# An antibody Fv against Arabidopsis MKP1, change by change

Our starting design was an antibody Fv that lay across a helix and the neighbouring strands of its target, the protein tyrosine phosphatase MKP1 from Arabidopsis thaliana.

The design read: VH: EVQLVESGGGLVQPGRSLRLSCTASGFTFGDYAMDWVRQAPGKGLEWVAEIQSKAYWYATYYAESVKGRFTISRDDSKSIVYLQMNSLRTEDTALYYCTRERYFMQYFDYWGKGTTVTVSS VL: DIQMTQSPSSVSASVGDRVTITCRASQSIRNQLNWYQQKPGKAPKLLIYWASSLQSGVPSRFSGSGSGTDFTLTISSLQPEDFASYFCQQGYNTPWTFGGGTKVEME

The target read: ECSKVADHIYVGGDAVAKDKSILKNNGITHILNCVGFICPEYFKSDFCYRSLWLQDSPSEDITSILYDVFDYFEDVREQSGRIFVHCCQGVSRSTSLVIAYLMWREGQSFDDAFQYVKSARGIADPNMGFACQLLQCQKRVHA

Predicted complex (target, then binder):
Amino acid sequence: ECSKVADHIYVGGDAVAKDKSILKNNGITHILNCVGFICPEYFKSDFCYRSLWLQDSPSEDITSILYDVFDYFEDVREQSGRIFVHCCQGVSRSTSLVIAYLMWREGQSFDDAFQYVKSARGIADPNMGFACQLLQCQKRVHA
Amino acid sequence: EVQLVESGGGLVQPGRSLRLSCTASGFTFGDYAMDWVRQAPGKGLEWVAEIQSKAYWYATYYAESVKGRFTISRDDSKSIVYLQMNSLRTEDTALYYCTRERYFMQYFDYWGKGTTVTVSS
Amino acid sequence: DIQMTQSPSSVSASVGDRVTITCRASQSIRNQLNWYQQKPGKAPKLLIYWASSLQSGVPSRFSGSGSGTDFTLTISSLQPEDFASYFCQQGYNTPWTFGGGTKVEME
């Protein structure tokens, strides 16, 4: 249930976020908790945490934080770290951020980035609002 | 030019309240987290409270020493961050700085000159 | 909470000297270490972020190094305006915590 979706990025749900041994076995150094209003920072002595308060709602704005998330993913990569990105189920919120990153980092279209993430994590399914937002910002992130 | 100007400090007795204000200019206030950091006379720096921008859901965080007594808030339309300090104690005596923060790659890049709070009987 | 220990607490130096200040974290903070300068009666000023990145407008004689638990701020050739106190601060996890400071003063 802990899916490797890029060389340094792993995705999962709260069940993995609670399991120190799974996180350690995957070499996780950093955790991005997309649901800070629900899930606590379980292992602050072992991992570097940052939290977002994303609702899984079509009306939730994810585009305003994307470049901050991209910069952070790049900093983790440059440190040779591994980041675990999670929400409750690892389906919509966490996967949407990784899809956006691949669009920006690799120059992939939304569709190509989505299929890449879905091939690594079959339950990946951004909500319709997130998908729409990423399609709308595609030209901007490729510039 | 980035400017942060604190006000509202003063001399108060223990158990009383104060409200500090920090007026920001020279940057897009709504894009940044804002913090209060304090420095007791002749002492080091102690982080007090943080409020995130709208993009980060205005999330708030507090040092354990002030949790339950202090409340950080902001008014983006006025570019002001506040610190409501209730049930003040003598150990709250300090120069209080308003600071600007980048959340993910955390650091405090601009600081105000501070406003002094003295709590004594 | 992550405790930050600075040493020395003070150092006497002359203009032109190389000055080295150290900061130790109670646990690994990877590269999430920042350095600030504070002159008497003034607010702190950011010098170095993320262990080694120089803030805009900071002279190149300032440099930072380290990762994990041990970090160093170096002033390669001390100038008259560099007599000040210096603080490290971790940005790894809340609560954000500072070192106790190092005062660099004229010999």
């Amino acid at each position: 249930e802990c899916s490797k979706v890029a060389d340094h990025i792993y995705v999962g749900g709260d069940a993995v976020a609670k399991d120190k041994s799974i996180l350690k076995n995957n070499g996780i150094t950093h955790i991005l908790n997309c649901v800070g209003f629900i899930c606590p920072e379980y292992f602050k002595s072992d991992f570097c945490y940052r939290s977002l308060w994303l609702q899984d709602s079509p009306s939730e704005d994810i585009t305003s934080i994307l470049y901050d998330v991209f910069d952070y993913f790049e900093d983790v990569r440059e440190q040779s770290g591994r980041i675990f990105v999670h929400c409750c189920q690892g389906v919509s919120r966490s996967t949407s951020l990784v899809i956006a990153y691949l669009m920006w980092r690799e120059g992939q279209s939304f569709d190509d980035a989505f299929q890449y993430v879905k091939s690594a994590r079959g339950i990946a399914d951004p909500n319709m609002g997130f998908a729409c937002q990423l399609l709308q910002c595609q030209k901007r992130v490729h510039a | 030019e980035v400017q942060l100007v604190e006000s509202g400090g003063g001399l108060v007795q223990p158990g009383r309240s104060l409200r500090l204000s920090c007026t920001a200019s020279g940057f897009t206030f709504g894009d940044y987290a804002m913090d209060w950091v304090r420095q007791a006379p002749g002492k080091g720096l102690e982080w007090v409270a943080e409020i995130q921008s709208k993009a980060y859901w205005y999330a708030t965080y507090y040092a354990e020493s002030v949790k339950g007594r202090f409340t950080i808030s902001r008014d983006d339309s006025k570019s002001i961050v506040y610190l409501q300090m209730n049930s003040l104690r003598t150990e709250d005596t300090a120069l209080y700085y308003c600071t600007r923060e980048r959340y993910f790659m955390q650091y405090f890049d601009y600081w105000g000159k501070g406003t002094t709070v003295t709590v004594s009987s | 909470d992550i405790q930050m220990t600075q040493s020395p607490s003070s150092v006497s130096a002359s203009v032109g000297d190389r000055v080295t200040i150290t900061c130790r974290a109670s646990q690994s903070i990877r590269n999430q270490l920042n350095w600030y300068q504070q002159k008497p009666g003034k607010a702190p000023k950011l010098l170095i972020y993320w262990a080694s990145s120089l803030q805009s407008g900071v002279p190149s004689r300032f440099s930072g190094s380290g990762s994990g638990t041990d970090f160093t701020l170096t002033i390669s050739s001390l100038q008259p305006e560099d007599f000040a106190s210096y603080f490290c601060q971790q940005g790894y996890n809340t609560p954000w915590t500072f070192g106790g400071g190092t005062k660099v003063e004229m010999e």

Every structure and binding effect here was predicted by computation, and none was measured. Numbering ran sequentially along each chain; I'll mark antibody residues VH or VL and leave target residues unprefixed.

In the middle, VH Phe104 nestled among Leu32, Arg50, Leu52, Asp68, Val69 and Tyr72. On one flank, VH Tyr56 and VH Trp57 covered the area around Leu52. On the other, the third VL loop followed the target from Lys44 to Arg50. This was our first incumbent, the design each variant was built on and compared with until one displaced it.

## Glutamate in place of VH Phe104

With glutamate in place of VH Phe104, the variant ranked far worse. The ring had occupied a largely hydrophobic patch, and without it the Fv could not be placed reliably. Presumably a carboxylate was costly to bury there, especially beside Asp68. The incumbent stayed.

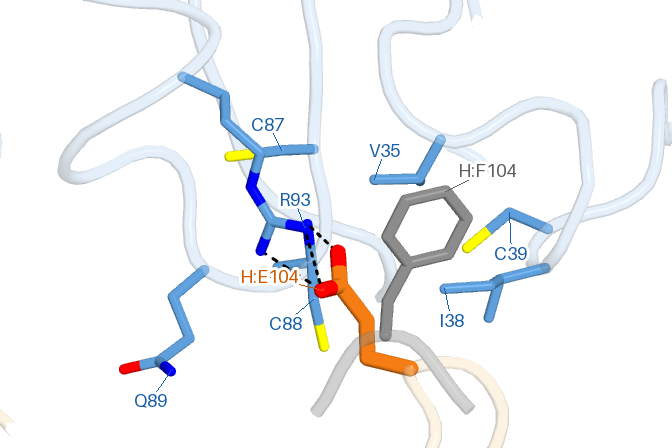
Glutamate (orange) in place of VH Phe104 (gray), with the old binder overlaid on the new pose and target residues in blue, including Val35, Ile38 and Arg93. Only one of the repeated predictions is pictured each time, with dashes for its possible hydrogen bonds; the text follows the consensus of the predictions, so the two can differ.

## Glutamine in place of VL Asn93, histidine in place of VL Thr94

Glutamine in place of VL Asn93, together with histidine in place of VL Thr94, scored far below the incumbent. The asparagine had hydrogen-bonded to the backbone of Lys44, Phe47 and Tyr49, and the threonine to Lys44. No trustworthy pose emerged for the variant. Larger side chains may have spoiled that close geometry, though neither change could be blamed alone.

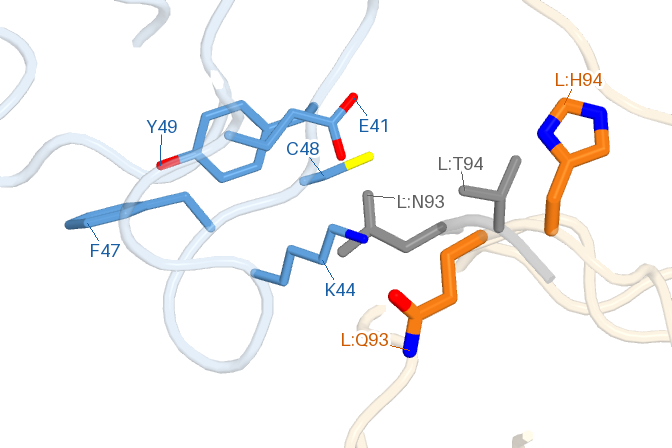
Glutamine and histidine in place of VL Asn93 and VL Thr94, shown with Lys44, Phe47 and Tyr49.

## Valine in place of VH Met105

Valine in place of VH Met105 left the rank essentially unchanged. Methionine had rested against Asp75, whereas the shorter valine only grazed Asp75 and Arg50. VH Phe104 lost some packing, while VL Gln27 picked up Lys44 and Ser45, perhaps in compensation. The change was not kept.

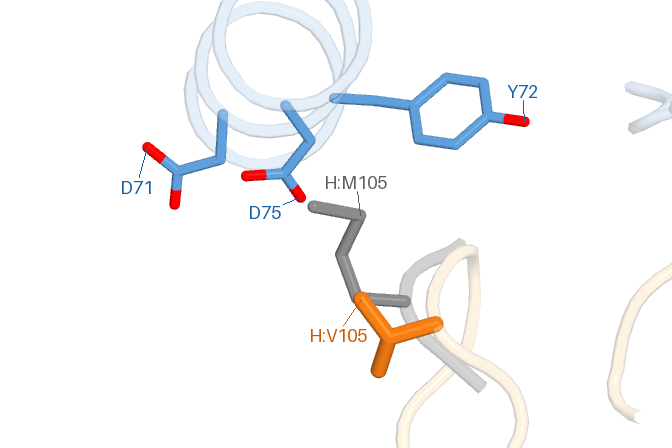
Valine in place of VH Met105, shown with Asp71, Tyr72 and Asp75.

## Lysine in place of VH Met105

Predicted affinity was higher with lysine in place of VH Met105. Where methionine had simply leaned on Asp75, lysine formed salt bridges with Asp71 and Asp75, a helical turn apart. Matching their charge, which neither methionine nor valine could do, apparently outweighed the loss of VH Tyr103's backbone bond to Arg50 and VH Phe104's contact with Leu52. This variant became the incumbent.

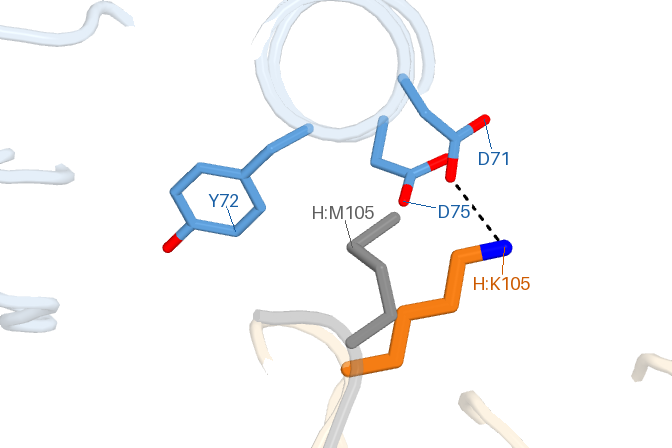
Lysine in place of VH Met105, shown with Asp71, Tyr72 and Asp75.

## Leucine in place of VH Gln106

Next came leucine in place of VH Gln106, which scored about level with the incumbent. Glutamine had hardly reached Arg50, and leucine settled against it. VL Arg30 also gained His30, but VH Phe104 lost Val69. The added packing brought no clear benefit, so glutamine stayed.

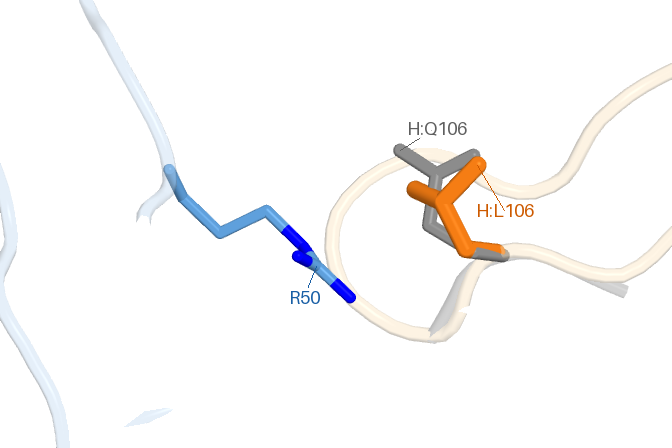
Leucine in place of VH Gln106, shown with Arg50.

## Valine in place of VH Gln106

Valine in place of VH Gln106 was superior by the score. Yet valine, like glutamine, merely brushed Arg50, so the contacts did not explain the gain. It was carried forward alongside VH Lys105.

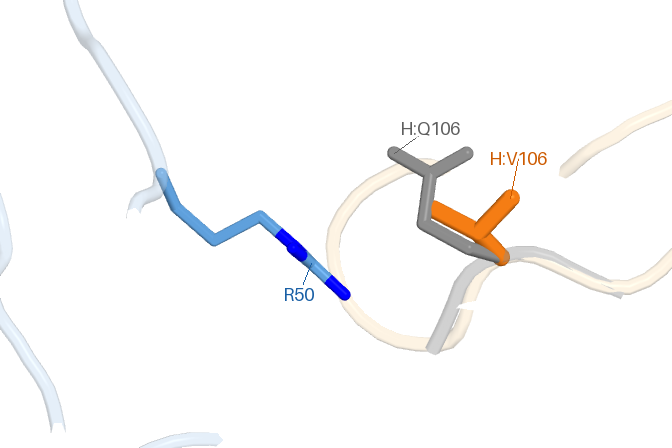
Valine in place of VH Gln106, shown with Arg50.

## Glutamate in place of VL Trp96

With glutamate in place of VL Trp96, predicted affinity was about the same. Tryptophan had only skimmed Arg50. You might have expected a salt bridge to that arginine, but glutamate found no lasting target partner. A few contacts shifted elsewhere, and the incumbent stood.

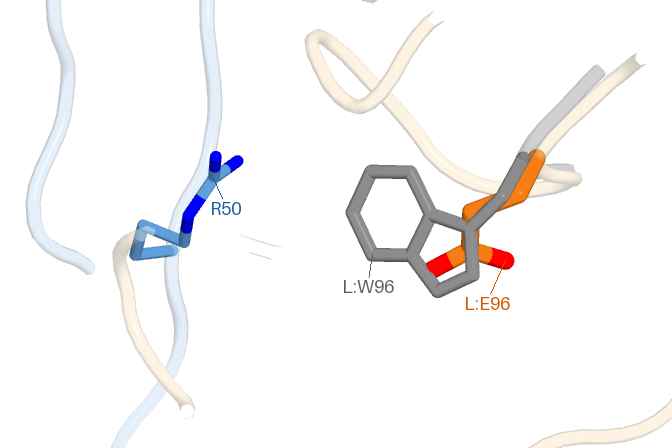
Glutamate in place of VL Trp96, shown with Arg50.

## Tyrosine in place of VL Trp50

Tyrosine in place of VL Trp50 roughly tied with the incumbent. Packing against Asp75 gave way to a hydrogen bond with it, while VH Trp57 lost its packing against Glu60 and VL Gln32 its bond to His30. Either aromatic seemed acceptable, and tryptophan remained.

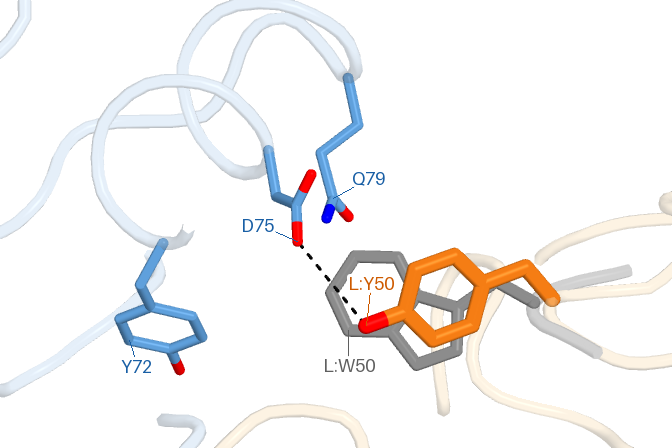
Tyrosine in place of VL Trp50, shown with Tyr72, Asp75 and Gln79.

## Serine in place of VH Tyr56, glutamine in place of VH Trp57

The variant with serine in place of VH Tyr56 and glutamine in place of VH Trp57 ranked lower. Serine kept Leu52 and added a backbone bond to Trp53, but gave up Ile65 and Asp68. Glutamine still met Trp53 and Glu60, but not Leu52 or Leu54. Reduced aromatic coverage was a plausible cost, though it could not be apportioned between the changes.

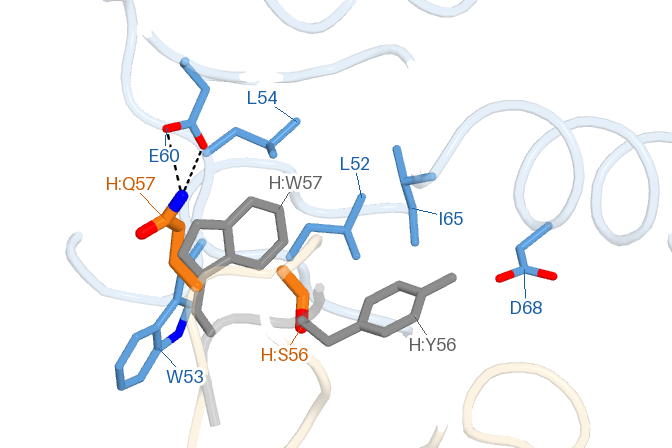
Serine and glutamine in place of VH Tyr56 and VH Trp57, shown with Leu52, Trp53, Glu60, Ile65 and Asp68.

## Glutamate in place of VH Trp57, serine in place of VL Gln32

Predicted affinity was far lower with glutamate in place of VH Trp57 and serine in place of VL Gln32. Tryptophan had covered Leu52 through Leu54 and bonded to Glu60, while glutamine had bonded to His30. The variant had no dependable pose. Repulsion from Glu60 may have contributed, but the serine's part remained unknown.

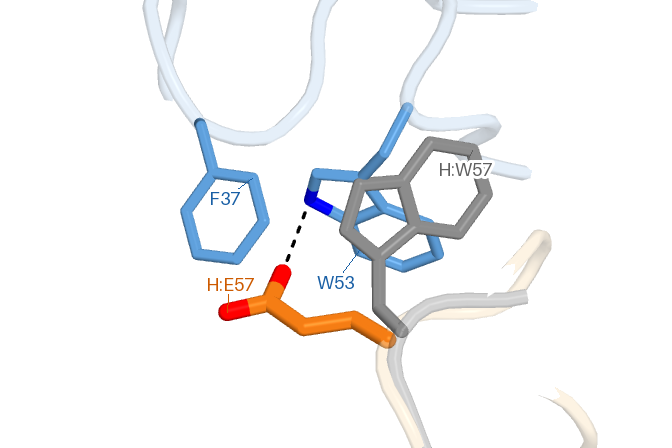
Glutamate in place of VH Trp57, with the old binder overlaid on the new pose and Phe37 and Trp53 drawn.

## Isoleucine in place of VH Trp57, glutamine in place of VH Tyr103

Pairing isoleucine in place of VH Trp57 with glutamine in place of VH Tyr103 was inferior by the score. Isoleucine lay against Phe37 and Trp53, without tryptophan's hydrogen bonds to Glu60 and the Trp53 backbone. Glutamine traded tyrosine's contacts with Arg50 and Ser51 for packing against Asp68. Lost hydrogen bonds at either site could have mattered, and neither change was kept.

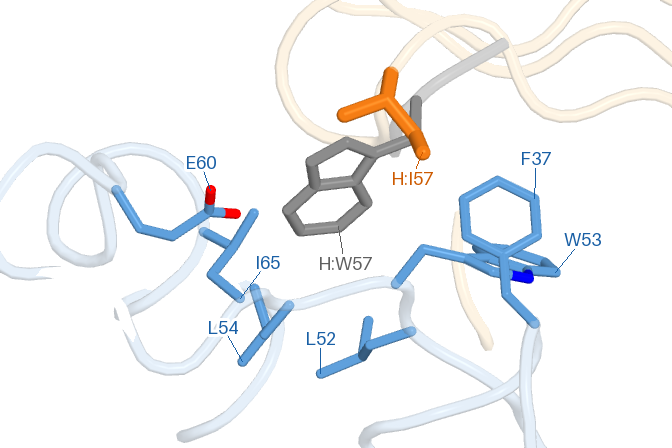
Isoleucine in place of VH Trp57, shown with Phe37, Leu52, Trp53 and Glu60.

## Arginine in place of VH Gln52, histidine in place of VH Trp57

Arginine in place of VH Gln52, with histidine in place of VH Trp57, scored above the incumbent. Glutamine had lacked a stable target partner, whereas the longer arginine hydrogen-bonded to the Ser51 backbone. Histidine gave up Leu52 and Leu54 but preserved the bonds to Trp53 and Glu60, and VH Tyr61 in the framework gained a bond to Trp53. This wider polar network probably helped, though the credit belonged to the pair. Both changes entered the incumbent.

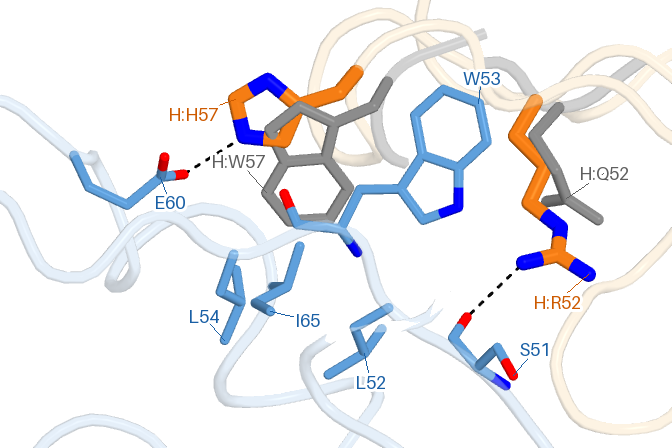
Arginine and histidine in place of VH Gln52 and VH Trp57, shown with Ser51, Trp53 and Glu60.

## Asparagine in place of VH Tyr103

Asparagine in place of VH Tyr103 ranked slightly worse. Tyrosine had lain against Arg50 and bonded to the Ser51 backbone; asparagine touched and bonded to Asp68 instead. VH Arg52 and VH Tyr61 also lost their hydrogen bonds, suggesting that the new contact did not quite repay the disruption. Tyrosine stayed.

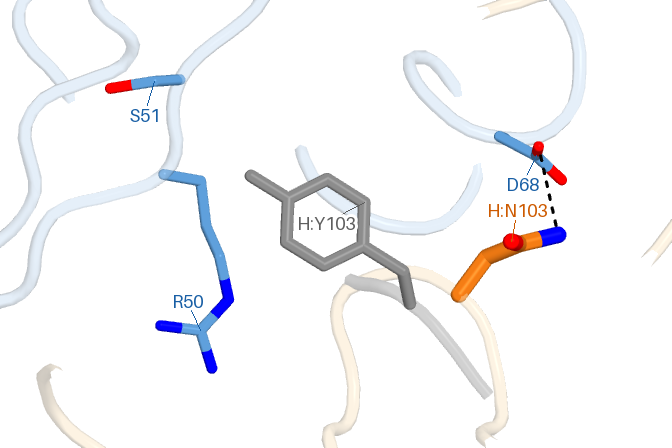
Asparagine in place of VH Tyr103, shown with Arg50, Ser51 and Asp68.

## Threonine in place of VL Arg30

The rank hardly moved with threonine in place of VL Arg30. Arginine had rested on Thr29 and His30 and bonded to Gln79, while threonine kept only a bond to Gln79. The long side chain appeared dispensable, but the incumbent was retained.

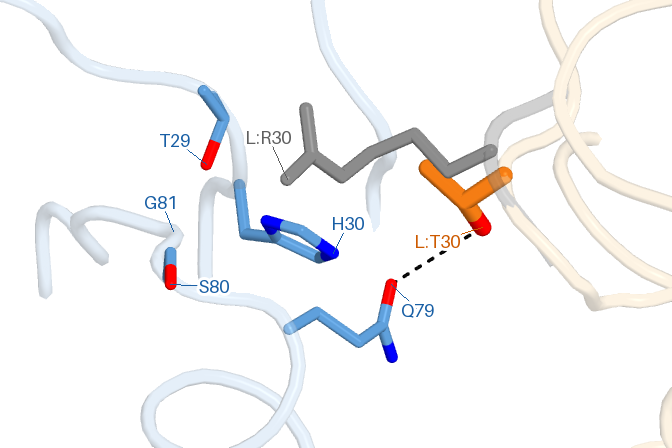
Threonine in place of VL Arg30, shown with Thr29, His30 and Gln79.

## The resulting design and what the predictions favored

The best design overall carried VH Arg52, VH His57, VH Lys105 and VH Val106. It ranked far better than the start, and its interface was predicted with confidence.

It read: VH: EVQLVESGGGLVQPGRSLRLSCTASGFTFGDYAMDWVRQAPGKGLEWVAEIRSKAYHYATYYAESVKGRFTISRDDSKSIVYLQMNSLRTEDTALYYCTRERYFKVYFDYWGKGTTVTVSS VL: DIQMTQSPSSVSASVGDRVTITCRASQSIRNQLNWYQQKPGKAPKLLIYWASSLQSGVPSRFSGSGSGTDFTLTISSLQPEDFASYFCQQGYNTPWTFGGGTKVEME

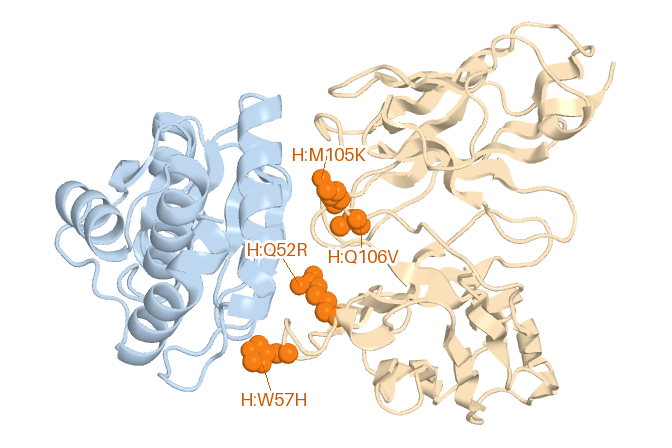
The whole final complex, with MKP1 pale blue, the Fv pale orange and side chains that differ from the start as orange spheres.

So what did MKP1 want? The predictions favored an aromatic centre, with VH Phe104 in the hydrophobic patch and, more mildly, VH Tyr103 against Arg50. Beside it, they favored a positive charge at VH 105 facing Asp71 and Asp75, and valine at VH 106 for reasons left unclear.

On the flanks, the evidence came from paired changes. It pointed to tyrosine at VH 56, a hydrogen-bonding ring at VH 57 with arginine at VH 52, and compact polar side chains at VL 93 and VL 94. VL positions 30, 50 and 96 tolerated the replacements tried. Above all, the predictions argued against an acid at VH 104 and, within the pairs tested, against an acid at VH 57 or extra bulk at VL 93 and VL 94.